# A nanobody against the ribosomal silencing factor RsfS

The binder covered a largely hydrophobic patch on RsfS from Candidatus Tectomicrobia, formed by a face of β-strands, neighbouring helical residues and a loop, with acidic side chains alongside. The design was a 124-residue nanobody (VHH), numbered here sequentially rather than by an antibody scheme. All structures and binding effects were computed, and none was measured in a laboratory.

Target: MLSIEEKTRICALAADSRKANGILVLDVGPLSSIADRFLICSGSSDRQVRAIADAIREELSKQGEKPLAVEGYDQGTWILIDCADLILHVFDDETREFYNLEHLWHQAAKIDVAGLSPAPVAGG

Starting design: QVQLQESGGGLVQAGESLRLSCAASGGTFSSYSVGWFRQAPGKEREFVASINVFGVPKYAMDFVKGRFTISRDNSKNTLYLQMNSLKPEDTAVYYCAASTRPLADRDADGYDYWGQGTQVTVSS

The two are predicted to dock like this:
Amino acid sequence: MLSIEEKTRICALAADSRKANGILVLDVGPLSSIADRFLICSGSSDRQVRAIADAIREELSKQGEKPLAVEGYDQGTWILIDCADLILHVFDDETREFYNLEHLWHQAAKIDVAGLSPAPVAGG
Amino acid sequence: QVQLQESGGGLVQAGESLRLSCAASGGTFSSYSVGWFRQAPGKEREFVASINVFGVPKYAMDFVKGRFTISRDNSKNTLYLQMNSLKPEDTAVYYCAASTRPLADRDADGYDYWGQGTQVTVSS
């Protein structure tokens, strides 16, 4: 069983390997019982969105983790991957802007992920 | 597995407001996407509004734009529909529905659990 920190890092790096846009991790645990974290990212096409989701699922499978649910895969505009304490949201860019999930959850603290947003030793 | 019970219906005059509630039990409410449908006598059940597990709403464009607001309170396991400026054509049985899929759907076939309905009657 992966820790939430390991799970978050694995999923974020998998998304990055497929050039996901705007990888954002939100600490939603204080605000909701649905999960501890959301990971939000996007792709420029339905094919890229599905490729991002595939990479995430593949890397989790290598660690013995199986998502509880995957929704929206066929349409490729908003794919949800439910990993219990972490929920992944892979949008196409237009759908991300339209629903603006980040704004709905603006009270959630943002979490830095090692390897994508280096520790703030030098700022920025 | 989840059980749904609507309340708040009744007889009102045109231009008035009603707030429908849907209490959920027997499951983890926060894990369901939820929605409101309505059925007038002799007509097919139609989509009114939905709200997914992340709080993102969808509305039926023709009937409810600007007059109805869907919301959910996961701490009370309750779904709401605020209906303002009611019209006689809003007269229907209103149904609460829940889906095991986290993304809200406009199609009734995407919902797995249904309440018994609450009557809303709007007189002129």

At the start, the binder's CDR2 placed Val53 against target Ile34, Phe54 against Phe38, Leu80, Ile87 and His89, and Val56 against Trp78, Tyr99 and Leu104. In CDR3, Arg101 formed a salt bridge with target Glu71, Pro102 rested on Leu80, and Leu103 met Glu71 and Trp78. Each variant was made from the working design, the best so far, and compared with it.

## The base of CDR3 and the tip of CDR2

Threonine 100 to lysine was evaluated for its effect on binding, and the predicted call was unfavorable. Binder Thr100 had no steady contact with the target, yet the variant could not be placed reliably. No lost contact explained this, though the threonine may have supported the shape of CDR3.

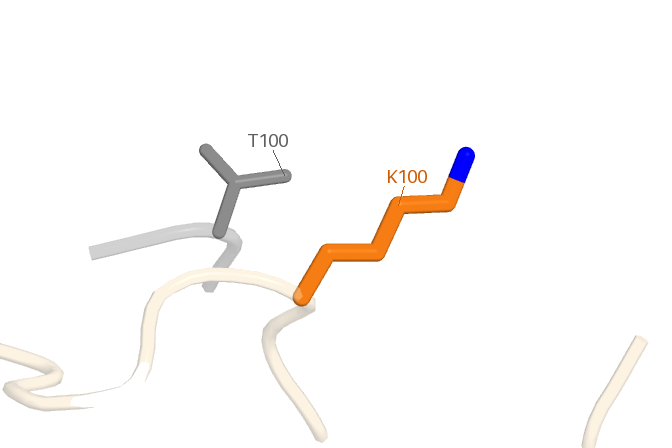
Binder threonine 100 to lysine, with the old side chain gray and the new one orange; target residues, blue in these close-ups, are too distant to appear here. These views use one predicted model apiece and draw its polar contacts as dashes; the text counts only contacts that most of the models share.

Valine 56 to threonine was annotated as probably a worse binder in the prediction. Val56 had sat against target Trp78, Tyr99 and Leu104, whereas the variant's binding position was uncertain. Threonine has a similar shape but replaces a methyl with a hydroxyl, which likely suited these hydrophobic neighbours poorly.

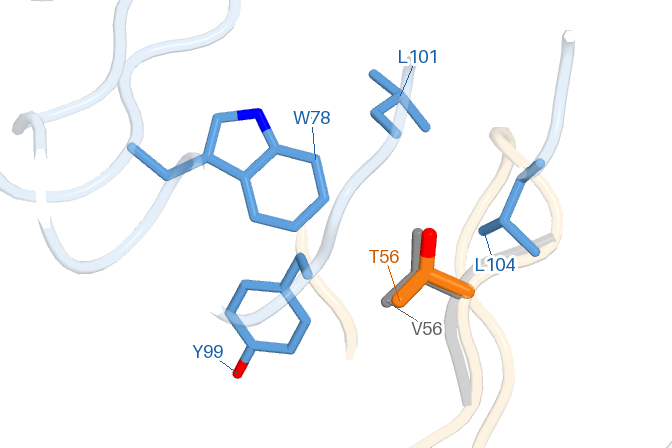
Valine 56 to threonine, laid onto the earlier design's pose, with target Trp78, Tyr99, Leu101 and Leu104.

The variant combining phenylalanine 54 to tyrosine with glycine 55 to tyrosine was predicted to bind more weakly than the working design. Phe54 had occupied its hydrophobic pocket with its backbone hydrogen-bonded to target Trp105, while Gly55 grazed Leu104. No dependable complex emerged, and either the added hydroxyl or the bulk replacing glycine could have been responsible.

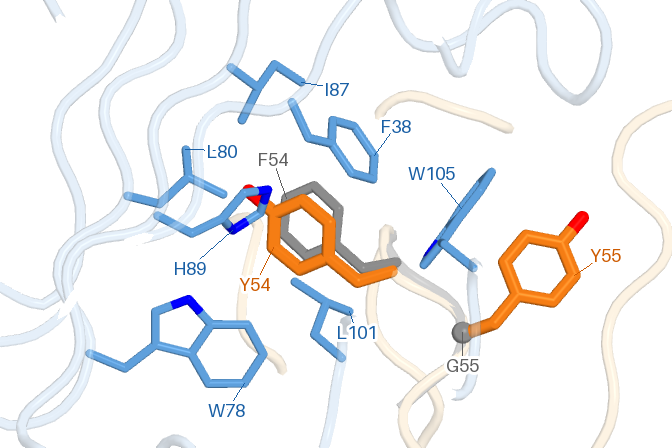
Phenylalanine 54 and glycine 55 to tyrosine, laid onto the earlier design's pose, with target residues including Phe38, Leu80, His89 and Trp105.

## CDR3 against the strands

After proline 102 to tryptophan, the modelled interface was plausibly far more stable. Proline had met only target Leu80; tryptophan spread over Ile34, Glu71, Leu80, Asp82 and Ile87 and hydrogen-bonded to Asp82. The backbones of binder residues 102 and 103 also gained hydrogen bonds to Glu71. Proline lacks a backbone NH, so replacing it probably helped the loop engage that glutamate. This became the working design.

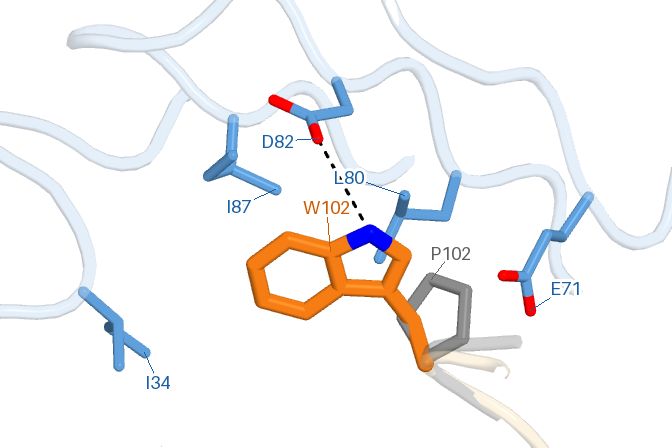
Proline 102 to tryptophan, with target Ile34, Glu71, Leu80, Asp82 and Ile87.

For leucine 103 to isoleucine, the computed call on binding was unfavorable. Both residues lay against target Trp78 and Leu80 and made the backbone hydrogen bond to Glu71, so the contacts did not explain the result. Branching closer to the backbone may have made a poorer fit.

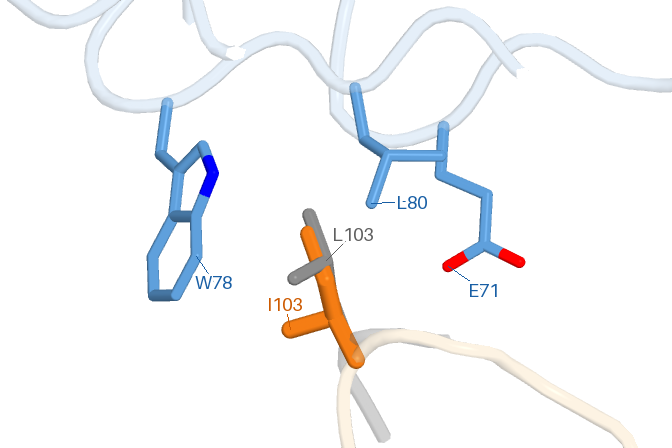
Leucine 103 to isoleucine, with target Glu71, Trp78 and Leu80.

## The rim of the interface

Lysine 58 to tyrosine, together with arginine 101 to lysine, gave what was predicted to be a better binder. In CDR2, Lys58 had only skimmed target Tyr99, whereas Tyr58 settled against it. Position 101 by then had only slight contact with Glu71, with either side chain. The aromatic contact may have helped, but neither change was isolated. Both were carried forward.

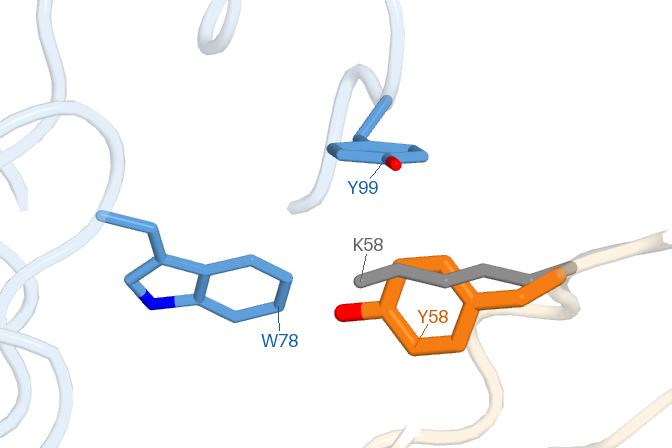
Lysine 58 to tyrosine, with target Trp78 and Tyr99.

The serine 30 to arginine variant and the working design were expected to bind about equally. In CDR1, Ser30 had brushed target Ser33 and Ile34, and arginine formed a hydrogen bond to Ser33. Such a peripheral bond may offer little over bonding to water. Serine was retained.

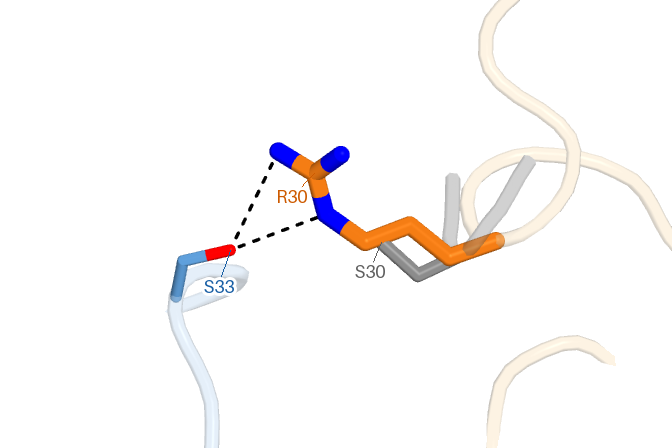
Serine 30 to arginine, with target Ser33.

## The site between Glu71 and Asp82

After tryptophan 102 to leucine, the computed interface was plausibly as stable as before. Leucine gave up side-chain contact with target Ile34, Glu71 and Ile87, but still met Leu80 and Asp82 and kept the backbone bond to Glu71. This suggested that the large ring mattered less than the backbone bonding. Tryptophan stayed in the working design.

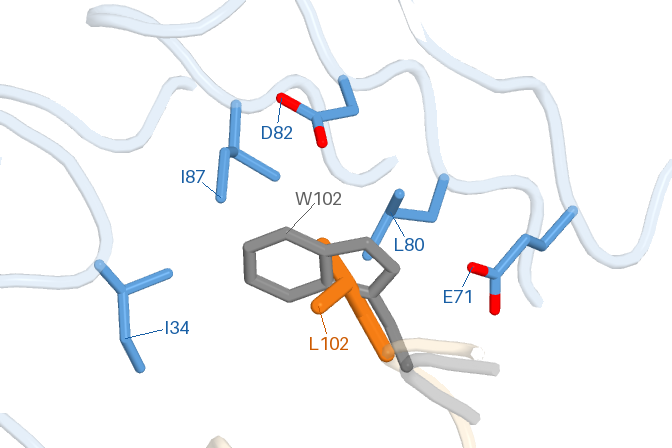
Tryptophan 102 to leucine, with target Ile34, Glu71, Leu80, Asp82 and Ile87.

Tryptophan 102 to lysine was evaluated next, and the predicted effect on binding was favorable. Lysine lost the ring's contact with target Ile34 but kept the backbone bond to Glu71, lay along Leu80 and Ile87, and formed a salt bridge with Asp82. Its hydrocarbon stem and charged tip apparently matched a hydrophobic surface ending in an acid. Lys102 entered the working design.

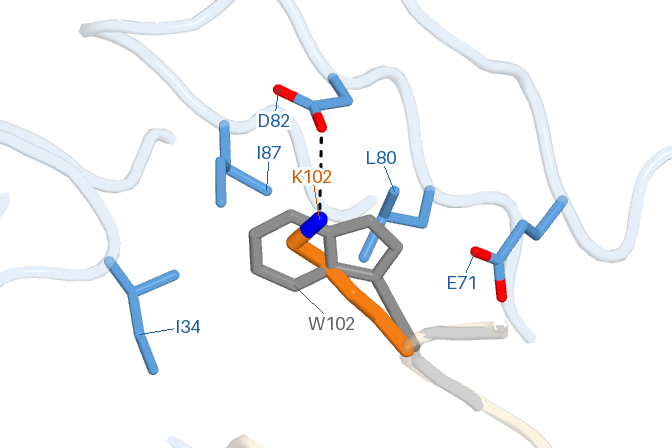
Tryptophan 102 to lysine, with target Ile34, Glu71, Leu80, Asp82 and Ile87.

## Around Trp78 and the Phe38 pocket

Asparagine 52 to serine was annotated as probably a far worse binder in the model. Binder Asn52 had only grazed target Trp78, serine made no steady contact, and binder Leu103 gained contact with Glu71. These small shifts did not account for so large an effect. Asparagine may have been holding the CDR2 turn in shape.

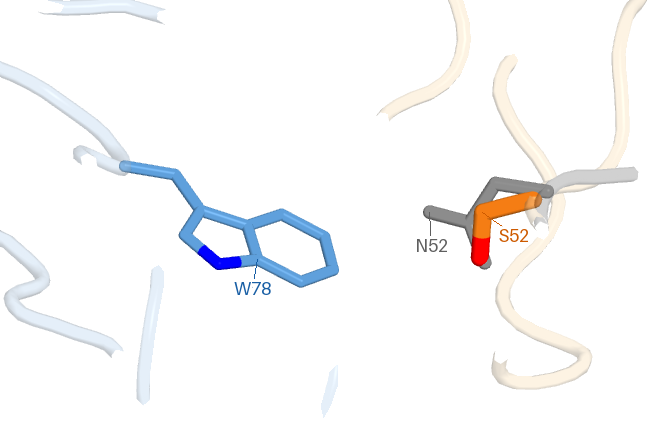
Asparagine 52 to serine, with target Trp78.

With phenylalanine 54 to tyrosine and lysine 101 to threonine, predicted binding was much weaker than for the working design. Phe54, whose pocket now included target Trp78, and Lys101, which now lay against Glu71, had both been engaged. The variant had no trustworthy placement. A hydroxyl in the pocket or the loss of a positive charge near Glu71 could each have contributed.

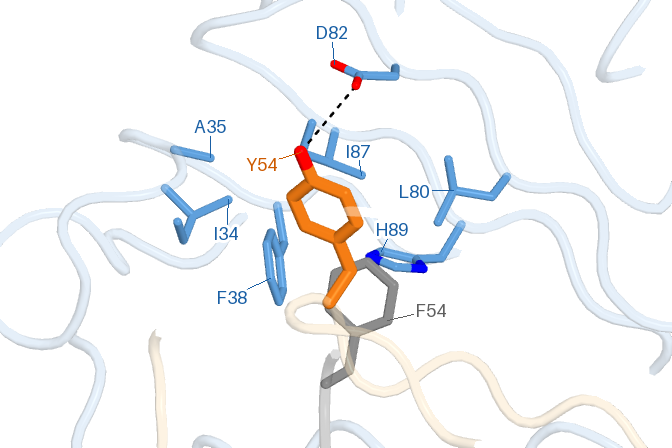
Phenylalanine 54 to tyrosine, with target residues including Phe38, Leu80, Ile87 and His89.

After asparagine 52 to leucine and glycine 55 to methionine, the modelled interface was plausibly far less stable. Leu52 pressed more closely on target Trp78 than asparagine had, but binder Val56 lost that contact. Met55, like glycine, only skimmed Leu104, and binder Leu103 gained contact with Glu71. Either change might have distorted the CDR2 turn.

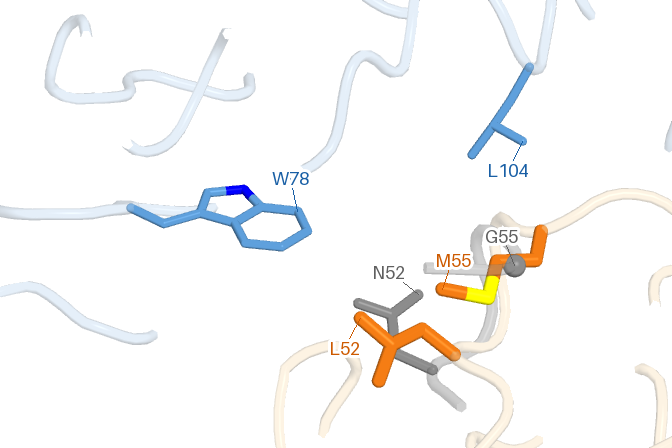
Asparagine 52 to leucine and glycine 55 to methionine, with target Trp78 and Leu104.

Phenylalanine 54 to tryptophan with tyrosine 58 to arginine drew a strongly unfavorable call for predicted binding. Trp54 kept target Phe38, Leu80 and His89 and leaned on Trp105, but lost Trp78, Ile87 and the backbone bond to Trp105. Arg58 hydrogen-bonded to Tyr99 instead of resting against it, and binder Val56 left Trp78. The larger ring may have fitted poorly, though the two effects could not be separated.

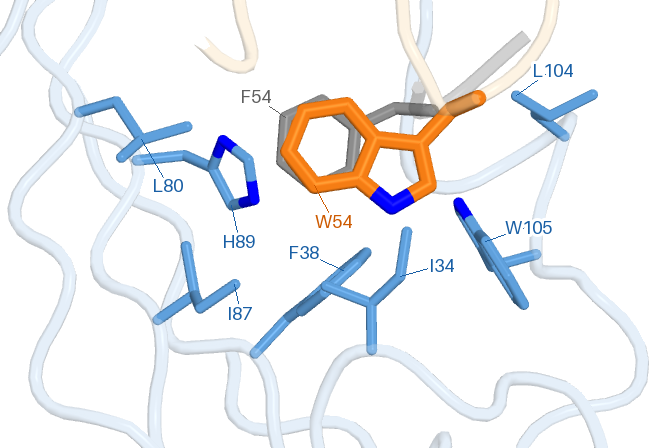
Phenylalanine 54 to tryptophan, with target residues including Phe38, Leu80, His89 and Trp105.

Leucine 103 to arginine was marked as probably a much worse binder by the prediction. Arginine kept the backbone bond to target Glu71, lay against Glu71 and Trp78, and hydrogen-bonded to the Trp78 backbone, but lost Leu80. As with isoleucine, the site seemed to prefer leucine's particular shape, and the new polar contact evidently did not compensate.

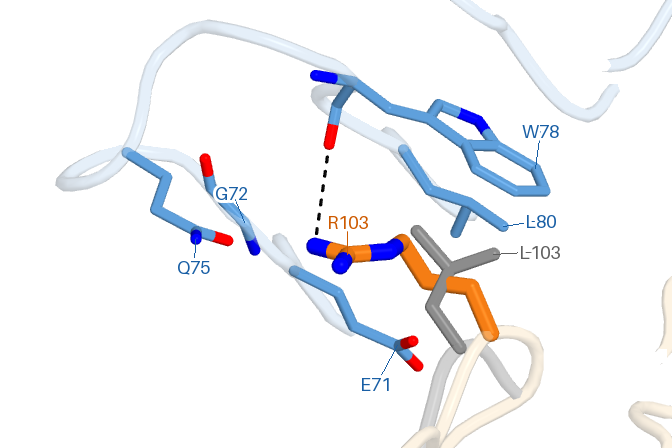
Leucine 103 to arginine, with target residues including Glu71, Trp78 and Leu80.

## CDR2 from the helices to the strands

The tyrosine 58 to methionine variant was computed to bind about as well as the working design. Methionine only brushed target Tyr99, binder Phe54 lost contact with Trp78, and binder Leu103 gained contact with Glu71. An aromatic ring at 58 therefore appeared dispensable, although tyrosine was retained.

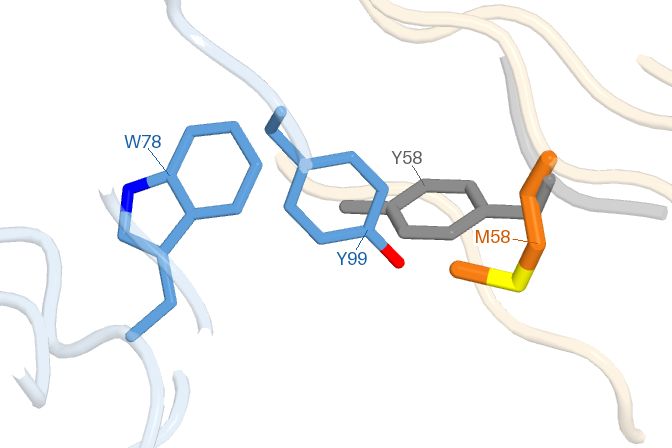
Tyrosine 58 to methionine, with target Trp78 and Tyr99.

After phenylalanine 54 to leucine and valine 56 to isoleucine, the predicted interface was plausibly much less stable. Leu54 kept target Phe38, Trp78 and His89 and reached Leu101, but lost Leu80, Ile87 and the backbone bond to Trp105. Ile56 met Trp78 and Tyr99 just as valine had. The contacts hinted at an underfilled pocket, but neither change was tested alone.

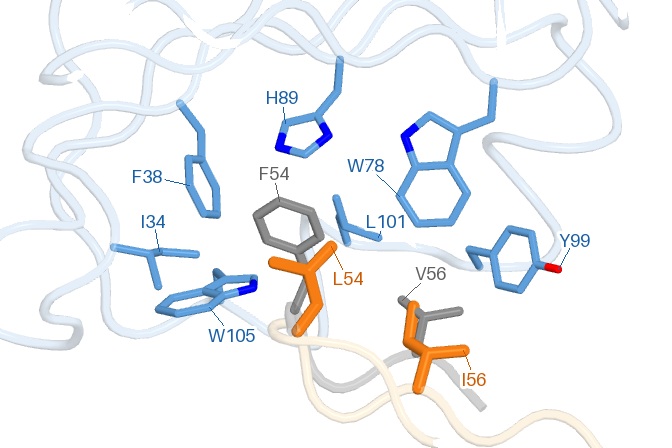
Phenylalanine 54 to leucine and valine 56 to isoleucine, with target residues including Phe38, Trp78, His89 and Tyr99.

Phenylalanine 54 to tyrosine was evaluated by itself, and the computed call on binding was strongly unfavorable. Where phenylalanine had nestled among target Phe38, Trp78, Leu80, Ile87 and His89, tyrosine left the complex without a reliable arrangement. One hydroxyl was enough, probably because the pocket lacked room or a bonding partner for it. This could also have accounted for the earlier variants containing Tyr54.

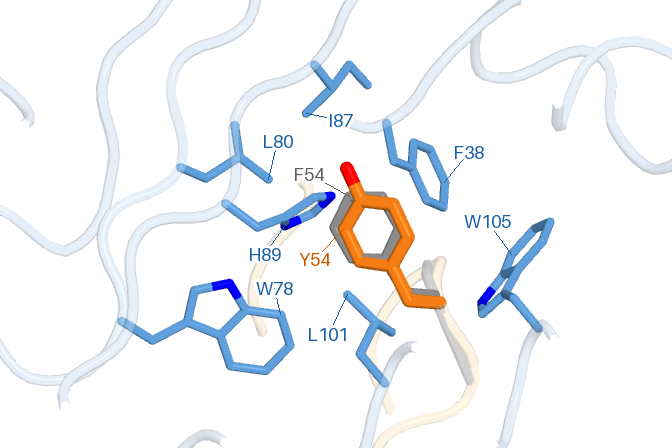
Phenylalanine 54 to tyrosine, with target residues including Phe38, Trp78, Leu80, Ile87 and His89.

Asparagine 52 to isoleucine was annotated as a far worse binder in the prediction. Like leucine, isoleucine made closer contact with target Trp78 while binder Val56 lost it, and binder Leu103 gained contact with Glu71. Small polar and larger hydrophobic replacements had both fared badly, suggesting a structural role for the asparagine amide.

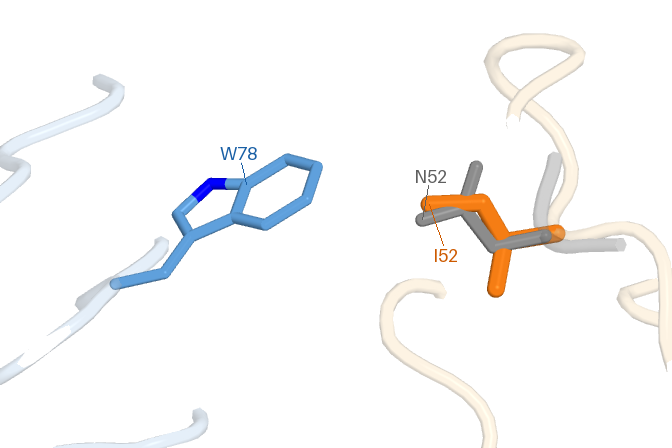
Asparagine 52 to isoleucine, with target Trp78.

## What the surface favors

The best design carried lysine 58 to tyrosine, arginine 101 to lysine and proline 102 to lysine. It was predicted to bind far better than the start, with a confidently modelled interface.

Final design: QVQLQESGGGLVQAGESLRLSCAASGGTFSSYSVGWFRQAPGKEREFVASINVFGVPYYAMDFVKGRFTISRDNSKNTLYLQMNSLKPEDTAVYYCAASTKKLADRDADGYDYWGQGTQVTVSS

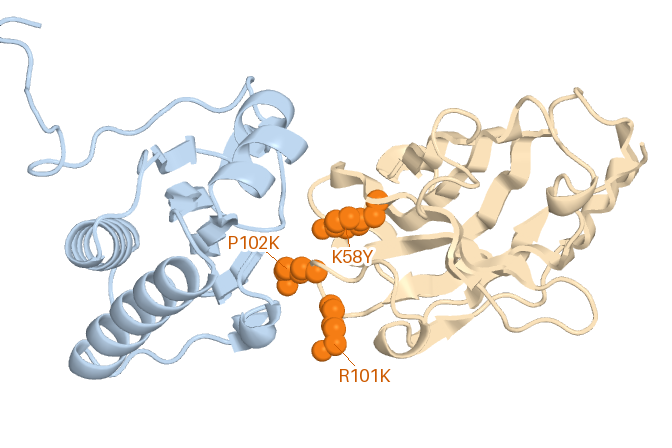
The final complex, with the target pale blue, the binder pale orange and side chains that differ from the start as orange spheres.

The predictions favored a hydrophobic core built from binder Phe54 in the pocket around target Phe38, Val56 against Trp78 and Tyr99, and Leu103 against Trp78 and Leu80. At binder position 102 they favored a backbone able to hydrogen-bond to Glu71, ideally with a lysine that crossed Leu80 and Ile87 to reach Asp82. Asn52 was worth preserving despite its slight contact. The rim was more tolerant, accepting tyrosine or methionine at 58 and serine or arginine at 30.

The predictions disfavored proline at 102, lysine at 100, an added hydroxyl at 54 or 56, and isoleucine or arginine at 103. Every variant that replaced Asn52, Phe54 or Gly55 fared worse, although Gly55 was never changed alone. Overall, they favored closely fitting nonpolar side chains in the centre and a positive charge beside Asp82.